Biochemist: The target is an HD/PDEase domain-containing protein from Sulfoacidibacillus: MTRTVEVSILSPEQQRDTIQLMSLYQTDQAHCERVMHFSRQLFTLTKSVGFSHEQPLRQNSNEHQLLLRLTLAALLHDIGHFINDKGHHKHSRYLIQTARQTTTWEKKVRDDVAALAFTHRKKADRSWLITHFKGSKELFQLAAILRVADGLDRKHAAGVRILGGQFEQDRYVLEVTGLQATHAKRLAEKKADAWKMAFGHSLALKIR

The starting nanobody, numbered sequentially along its chain, is: EVQLVESGGGLVQAGGSLRLSCVASGIRFNSFEMAWYRQPPGNERDWVATIISDYTKYADSVKGRFTVSRDNAKNTLYLQMNSLEPEDTATYYCWDFFYEIWGQGTLVTVSS

Structural biologist: All structures and outcomes here come from computed assessments of the interface, not from experiments.

Biochemist: The first round changes the nanobody by F32->M, D54->S, F97->Q and E100->R. How does it fare?

Structural biologist: It scores above the start and becomes the running best. In CDR1, M32 still lies against target F43 and T44, but trades target E63 for K47. Position 54 in CDR2 makes no steady contact either way. In CDR3, Q97 keeps target R40 and lets go of H37, while R100 rests against that histidine without the glutamate's hydrogen bond. No single change can take the credit.

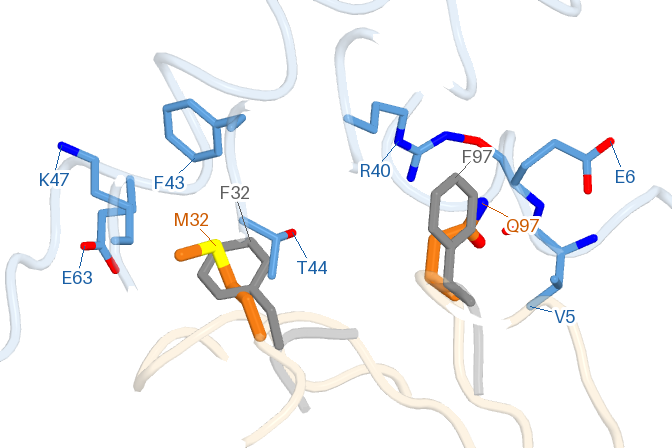
F32->M and F97->Q near target E6, R40, F43, T44, K47 and E63, with old side chains gray, new ones orange and target residues blue. Each close-up shows one of several predicted models, with close polar atoms joined by dashes; some don't hold up in repeat predictions, and the text doesn't count them.

Biochemist: What about reverting one of those, Q97->F?

Structural biologist: That scores above the running best and replaces it. The glutamine meets only target R40, whereas the ring lies against both R40 and E6, and framework Y37 gains a hydrogen bond to the backbone of target V5. A broad, flat side chain probably covers the carbon stems of those charged residues better. The first round's gain evidently comes from among its other changes.

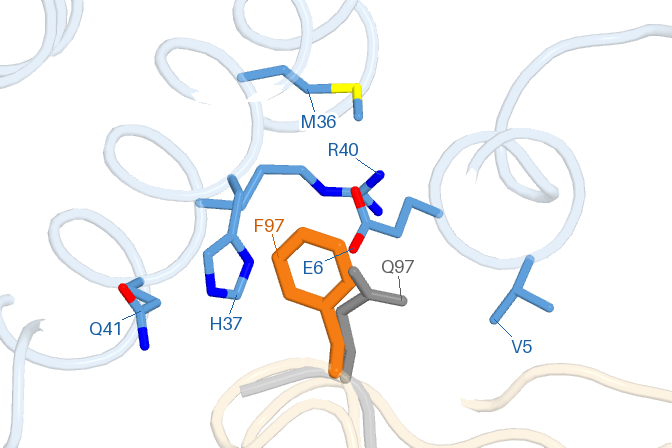
Q97->F beside target V5, E6, H37 and R40.

Biochemist: Staying in CDR3, how does R100->Q do?

Structural biologist: It scores far below the running best. In the current model, R100 forms a salt bridge with target E6 and leans on target H37. Glutamine keeps the histidine and even hydrogen bonds to it, but cannot pair charges with E6. Nanobody Y37 and K57 also lose hydrogen bonds to the target backbone. I infer that the positive charge helps seat the binder.

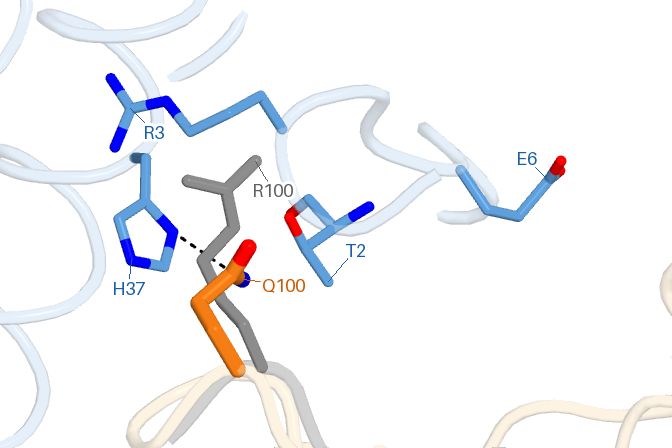
R100->Q with target T2, R3, E6 and H37.

Biochemist: And F97->N?

Structural biologist: The variant lands far below, so F97 stays. Where the ring rests against target E6 and R40, the short asparagine only grazes target H37 and R40. Phenylalanine has now outscored both amides, which suggests that this spot favors a large nonpolar surface.

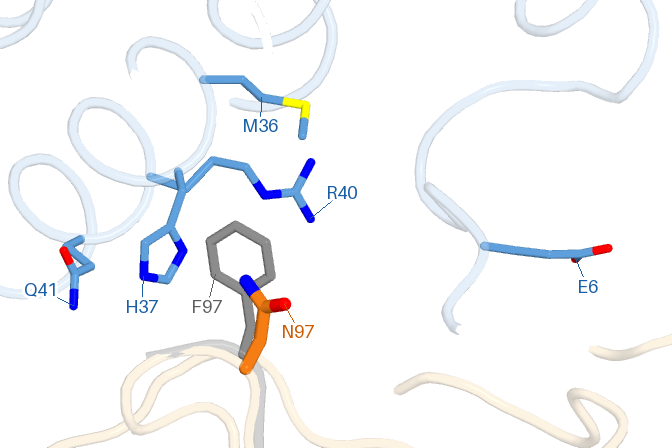
F97->N among target E6, H37, R40 and Q41.

Biochemist: The next round combines E33->D in CDR1 with W95->P, F97->G and F98->Q in CDR3.

Structural biologist: Together they score far below the running best. D33 preserves the salt bridge to target R40, but P95 loses the tryptophan's light touch on target V5 and E6, and G97 offers just a backbone hydrogen bond to target H37. F98 sits against target Q41, T44 and L45, while Q98 meets H37 and F38 instead. The binder moves, and M32 leaves its patch. Removing so much aromatic surface is a plausible cause, though the changes can't be separated.

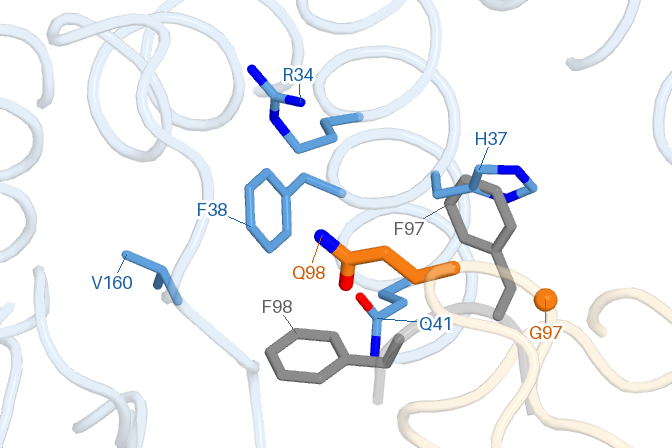
F98->Q and F97->G near target H37, F38 and Q41, with the old binder laid onto the new pose.

Biochemist: What happens with N30->Y in CDR1 and I52->V in CDR2?

Structural biologist: This pair also scores far below. I52 nestles against target I9, H64 and L67, but the nanobody settles differently and V52 ends up on target T44 and L45. Position 30 goes from brushing target T44 and S48 to brushing H37. Valine may be too short to hold the isoleucine's place, but either change could drive the rearrangement.

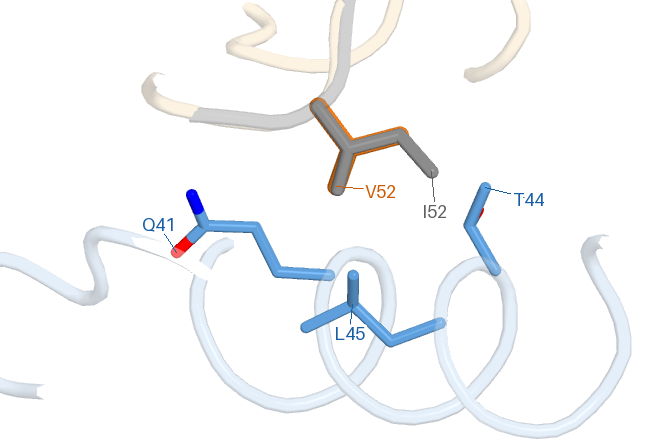
I52->V with target Q41, T44 and L45, the old binder overlaid on the new pose.

Biochemist: How about M32->N alone?

Structural biologist: It comes in far below the running best. Methionine stretches across target F43, T44 and K47, whereas asparagine hardly reaches T44. Nanobody I52 also loses target H64. A long, flexible, nonpolar chain seems to suit that patch much better than a short polar one.

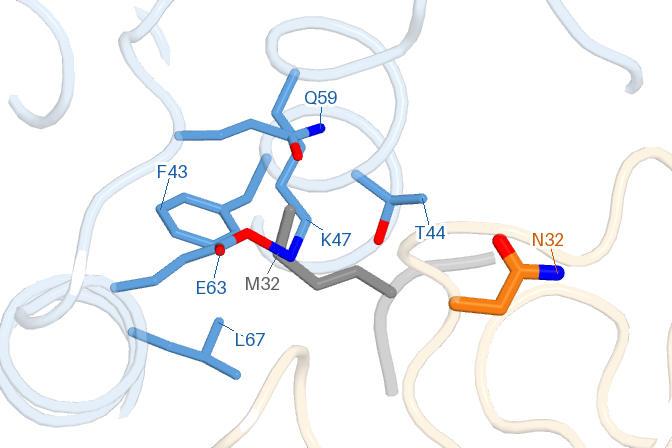
M32->N facing target F43, T44, K47 and E63.

Biochemist: Now take N30->D, Y55->M, Y99->K and R100->Y together.

Structural biologist: They score far below, and the prediction finds no reliable placement for the nanobody, so I can't describe new contacts. Beforehand, N30 and CDR3's Y99 contribute little, CDR2's Y55 lies against target H64, and R100 pairs with target E6. Losing that charge pair is a suspect, given the glutamine result, but the other changes may matter too.

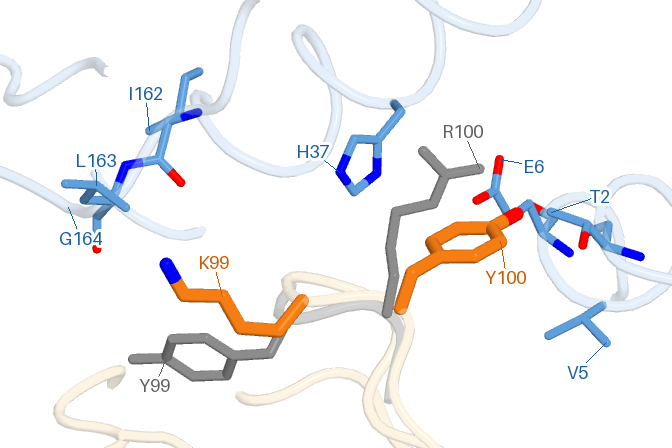
R100->Y and Y99->K near target E6, H37 and L163, with the variant placed on the earlier design's pose.

Biochemist: What about N30->Y with S53->G in CDR2?

Structural biologist: This scores above the running best, and both changes carry forward. Where asparagine only skims the surface, Y30 lies against target L45, S48 and G164 and hydrogen bonds to the backbone of target G165. Glycines leave a strand's backbone exposed, which may suit a ring tipped with a hydroxyl. Position 53 stays marginal, near target E63. Elsewhere, R100 gains a hydrogen bond to target H37 and M32 loses target F43. The tyrosine looks like the main contributor, but it isn't isolated, and its result alongside V52 shows that context matters.

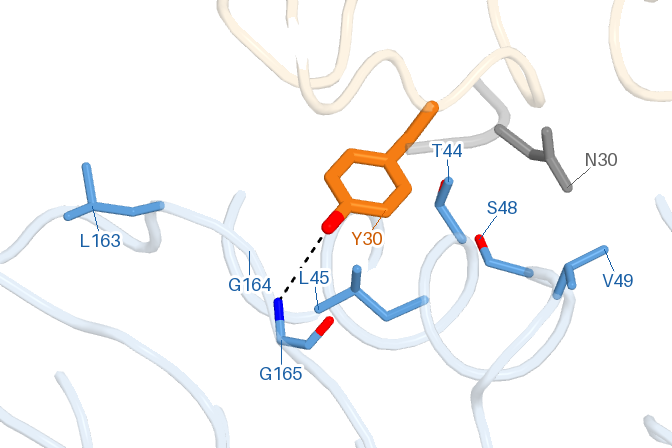
N30->Y beside target L45, S48, G164 and G165.

Biochemist: Back in CDR3, what does F98->P do?

Structural biologist: It drops the design far below the running best. F98 covers target Q41, T44 and L45, and its backbone hydrogen bonds to Q41. Proline retains only some contact with Q41, lacking both the ring's reach and a backbone NH. Y30 also loses target S48 and G165, so F98 may help support the neighboring CDR1 contacts.

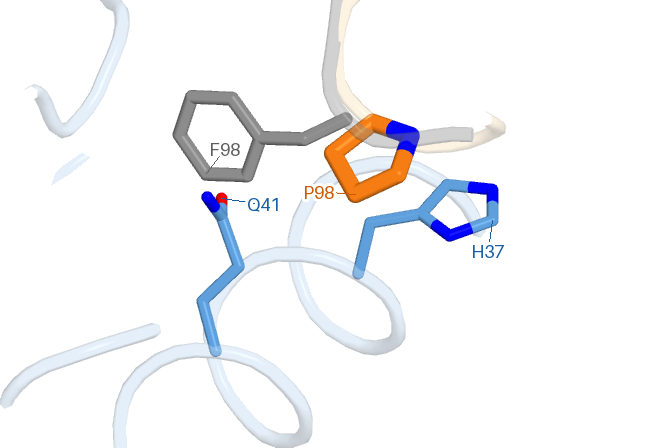
F98->P near target H37 and Q41, with the old binder superposed on the new pose.

Biochemist: And Y99->F with R100->M?

Structural biologist: Far below is where that pair scores. Either ring at 99 merely grazes target L163. M100, however, gives up the salt bridge to target E6 and the hydrogen bond to target H37, and the binder shifts. Methionine has much of arginine's length without its charged tip, which is the likelier explanation.

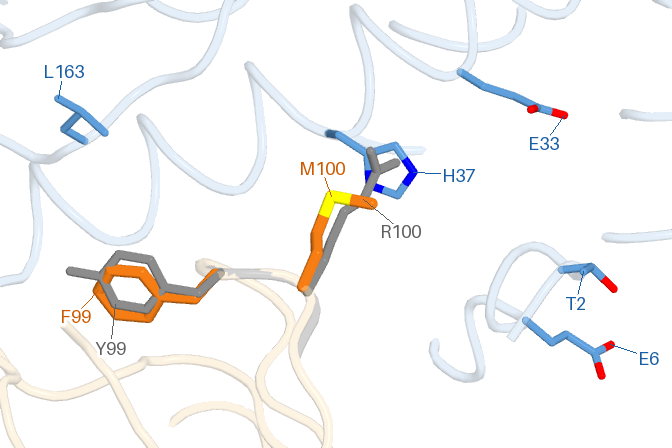
R100->M and Y99->F with target E6, H37 and L163.

Biochemist: This round pairs T50->S and K57->Y in CDR2 with F98->W and R100->L.

Structural biologist: The combination scores far below the running best. S50 keeps the hydrogen bond to target S8. Y57 exchanges the lysine's bonds to the backbone of target S8 and L10 for contact with S8 and a hydrogen bond to target H64. W98 keeps the phenylalanine's partners and adds target I162 and H37. But L100 cannot pair with target E6, the nanobody is displaced, and Y30 loses target S48 and G165. The new contacts apparently don't compensate, though tryptophan itself can't be judged from this.

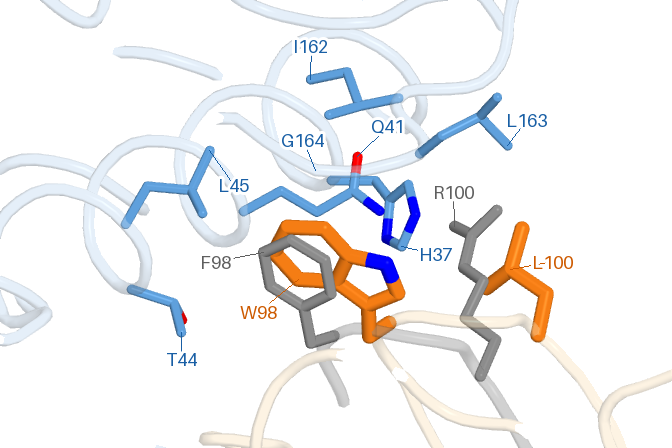
F98->W and R100->L among target H37, Q41, T44, L45 and I162.

Biochemist: How do R28->P in CDR1 and F97->I fare?

Structural biologist: They score far below as well. R28 forms a salt bridge with target E175, while proline just brushes target L163 and may constrain the loop. I97 still touches target E6, yet framework W102 loses target V5, and Y30 and R100 lose their hydrogen bonds. The missing charge, the missing ring or both could be responsible.

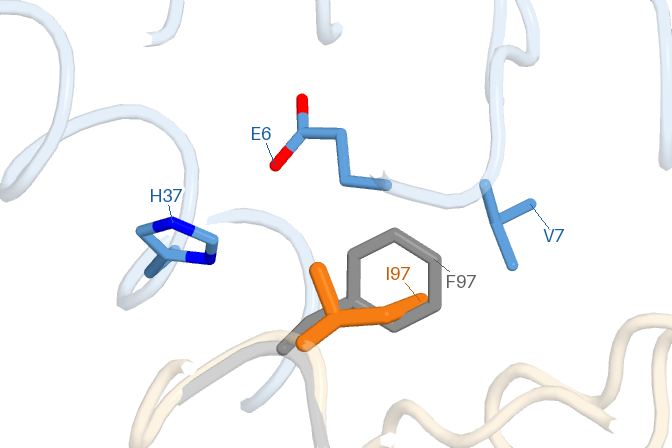
F97->I near target E6, V7 and H37, with the old binder laid over the new pose.

Biochemist: Suppose the tyrosine moves along CDR1, with Y30->I and M32->Y?

Structural biologist: The result scores far below the running best. Y32 looks reasonable, lying against target F43, T44 and K47 and hydrogen bonding to target E63, which methionine only touches. I30, though, makes no lasting contact, abandoning target L45, S48, G164 and G165. I suspect that loss outweighs anything gained at 32.

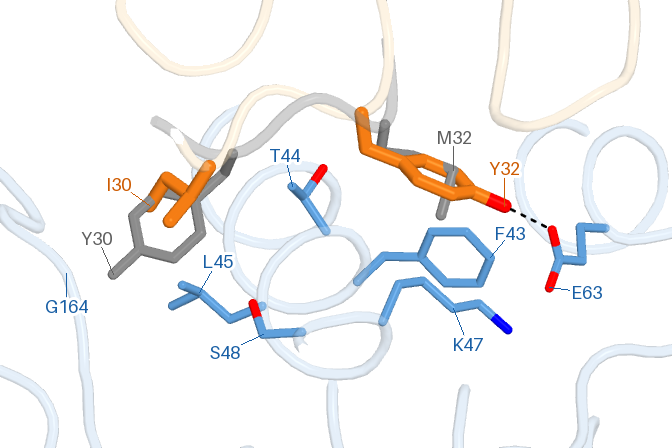
M32->Y and Y30->I with target F43, T44, L45, K47, S48, E63 and G164.

Biochemist: What about Y55->A and F98->L?

Structural biologist: That variant scores far below, with no dependable binding arrangement predicted. The changes remove one ring from target H64 and another from target Q41, T44 and L45. Leucine is still nonpolar, so size or flatness may matter at 98, but the alanine could equally be the cause.

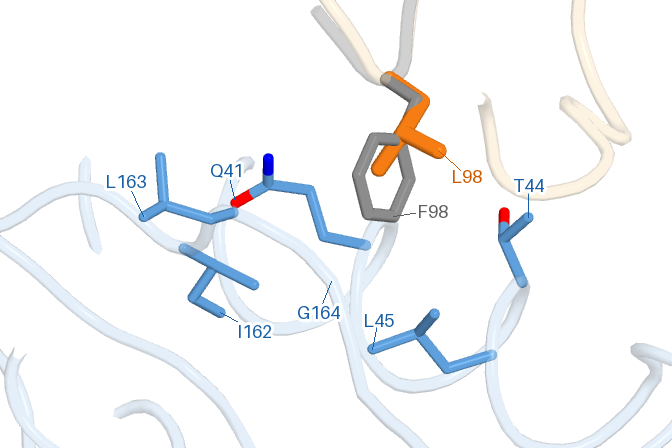
F98->L near target Q41, T44 and L45, with the variant set onto the earlier design's pose.

Biochemist: And Y30->R by itself?

Structural biologist: Arginine scores far below tyrosine. It only glances off target T44, leaving the surface at target L45, S48 and G164 and the hydrogen bond to G165. This isolates position 30, and suggests that length and hydrogen bond donors can't substitute for the ring's fit.

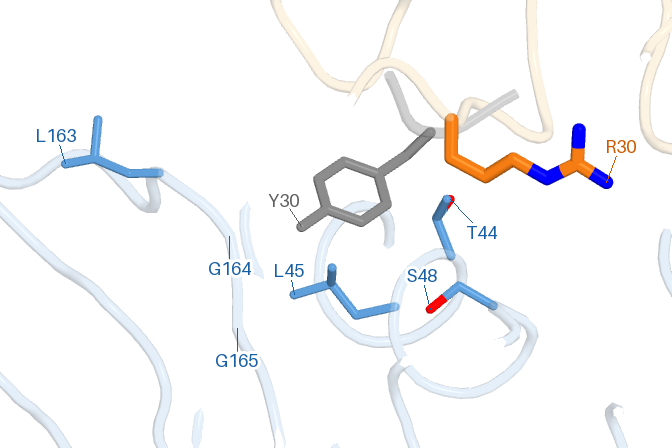
Y30->R beside target T44, L45, S48, G164 and G165.

Biochemist: How does K57->R do?

Structural biologist: It scores far below the running best, and the model can no longer place the nanobody with confidence. K57 hydrogen bonds to the backbone of target S8 and L10. Arginine keeps the charge, so perhaps that loop suits lysine's compact tip better than a wide, flat one, but there are no new contacts to confirm it.

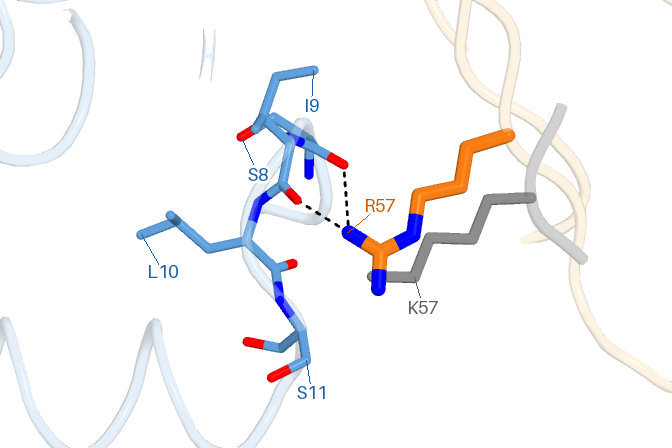
K57->R at target S8, I9, L10 and S11.

Biochemist: Which design is best overall?

Structural biologist: The one from round nine, which scores far above the start and has a confidently predicted interface. It carries N30->Y, F32->M, S53->G, D54->S and E100->R: EVQLVESGGGLVQAGGSLRLSCVASGIRFYSMEMAWYRQPPGNERDWVATIIGSYTKYADSVKGRFTVSRDNAKNTLYLQMNSLEPEDTATYYCWDFFYRIWGQGTLVTVSS

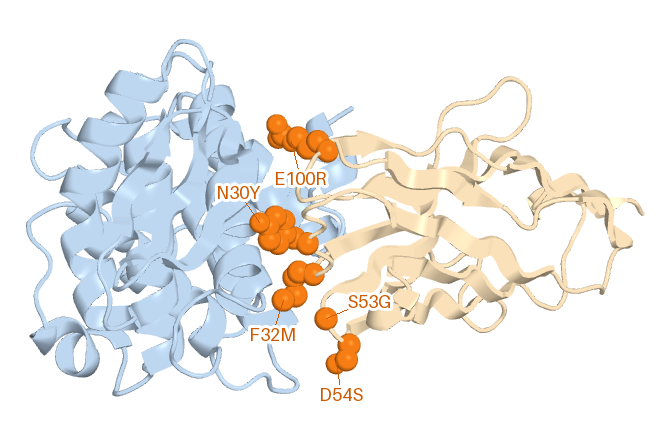
The whole final complex, target pale blue and binder pale orange, with side chains that differ from the start as orange spheres.

Biochemist: So what does this target want from a binder?

Structural biologist: The predictions favor large, mostly nonpolar side chains along the target helix around T44, flanked by well-placed charges. That means tyrosine at nanobody position 30, reaching target G164 and G165, methionine at 32 against target T44 and K47, and phenylalanine at 98 over target Q41, T44 and L45. Near the target's N-terminus, they favor phenylalanine at 97 against E6, arginine at 100 pairing with E6, and lysine at 57 bonding to the backbone of S8 and L10. Single changes support all those choices.

Other modelled contacts are less directly tested. Nanobody R28 and E33 pair with target E175 and R40, I52 and Y55 meet target H64, T50 and W47 meet target S8, and Y37, W95 and W102 gather around target V5.

The predictions argue against short polar residues at 32 or 97, proline at 98, losing the positive charge at 100, and arginine at 30 or 57, even where the swap looks conservative.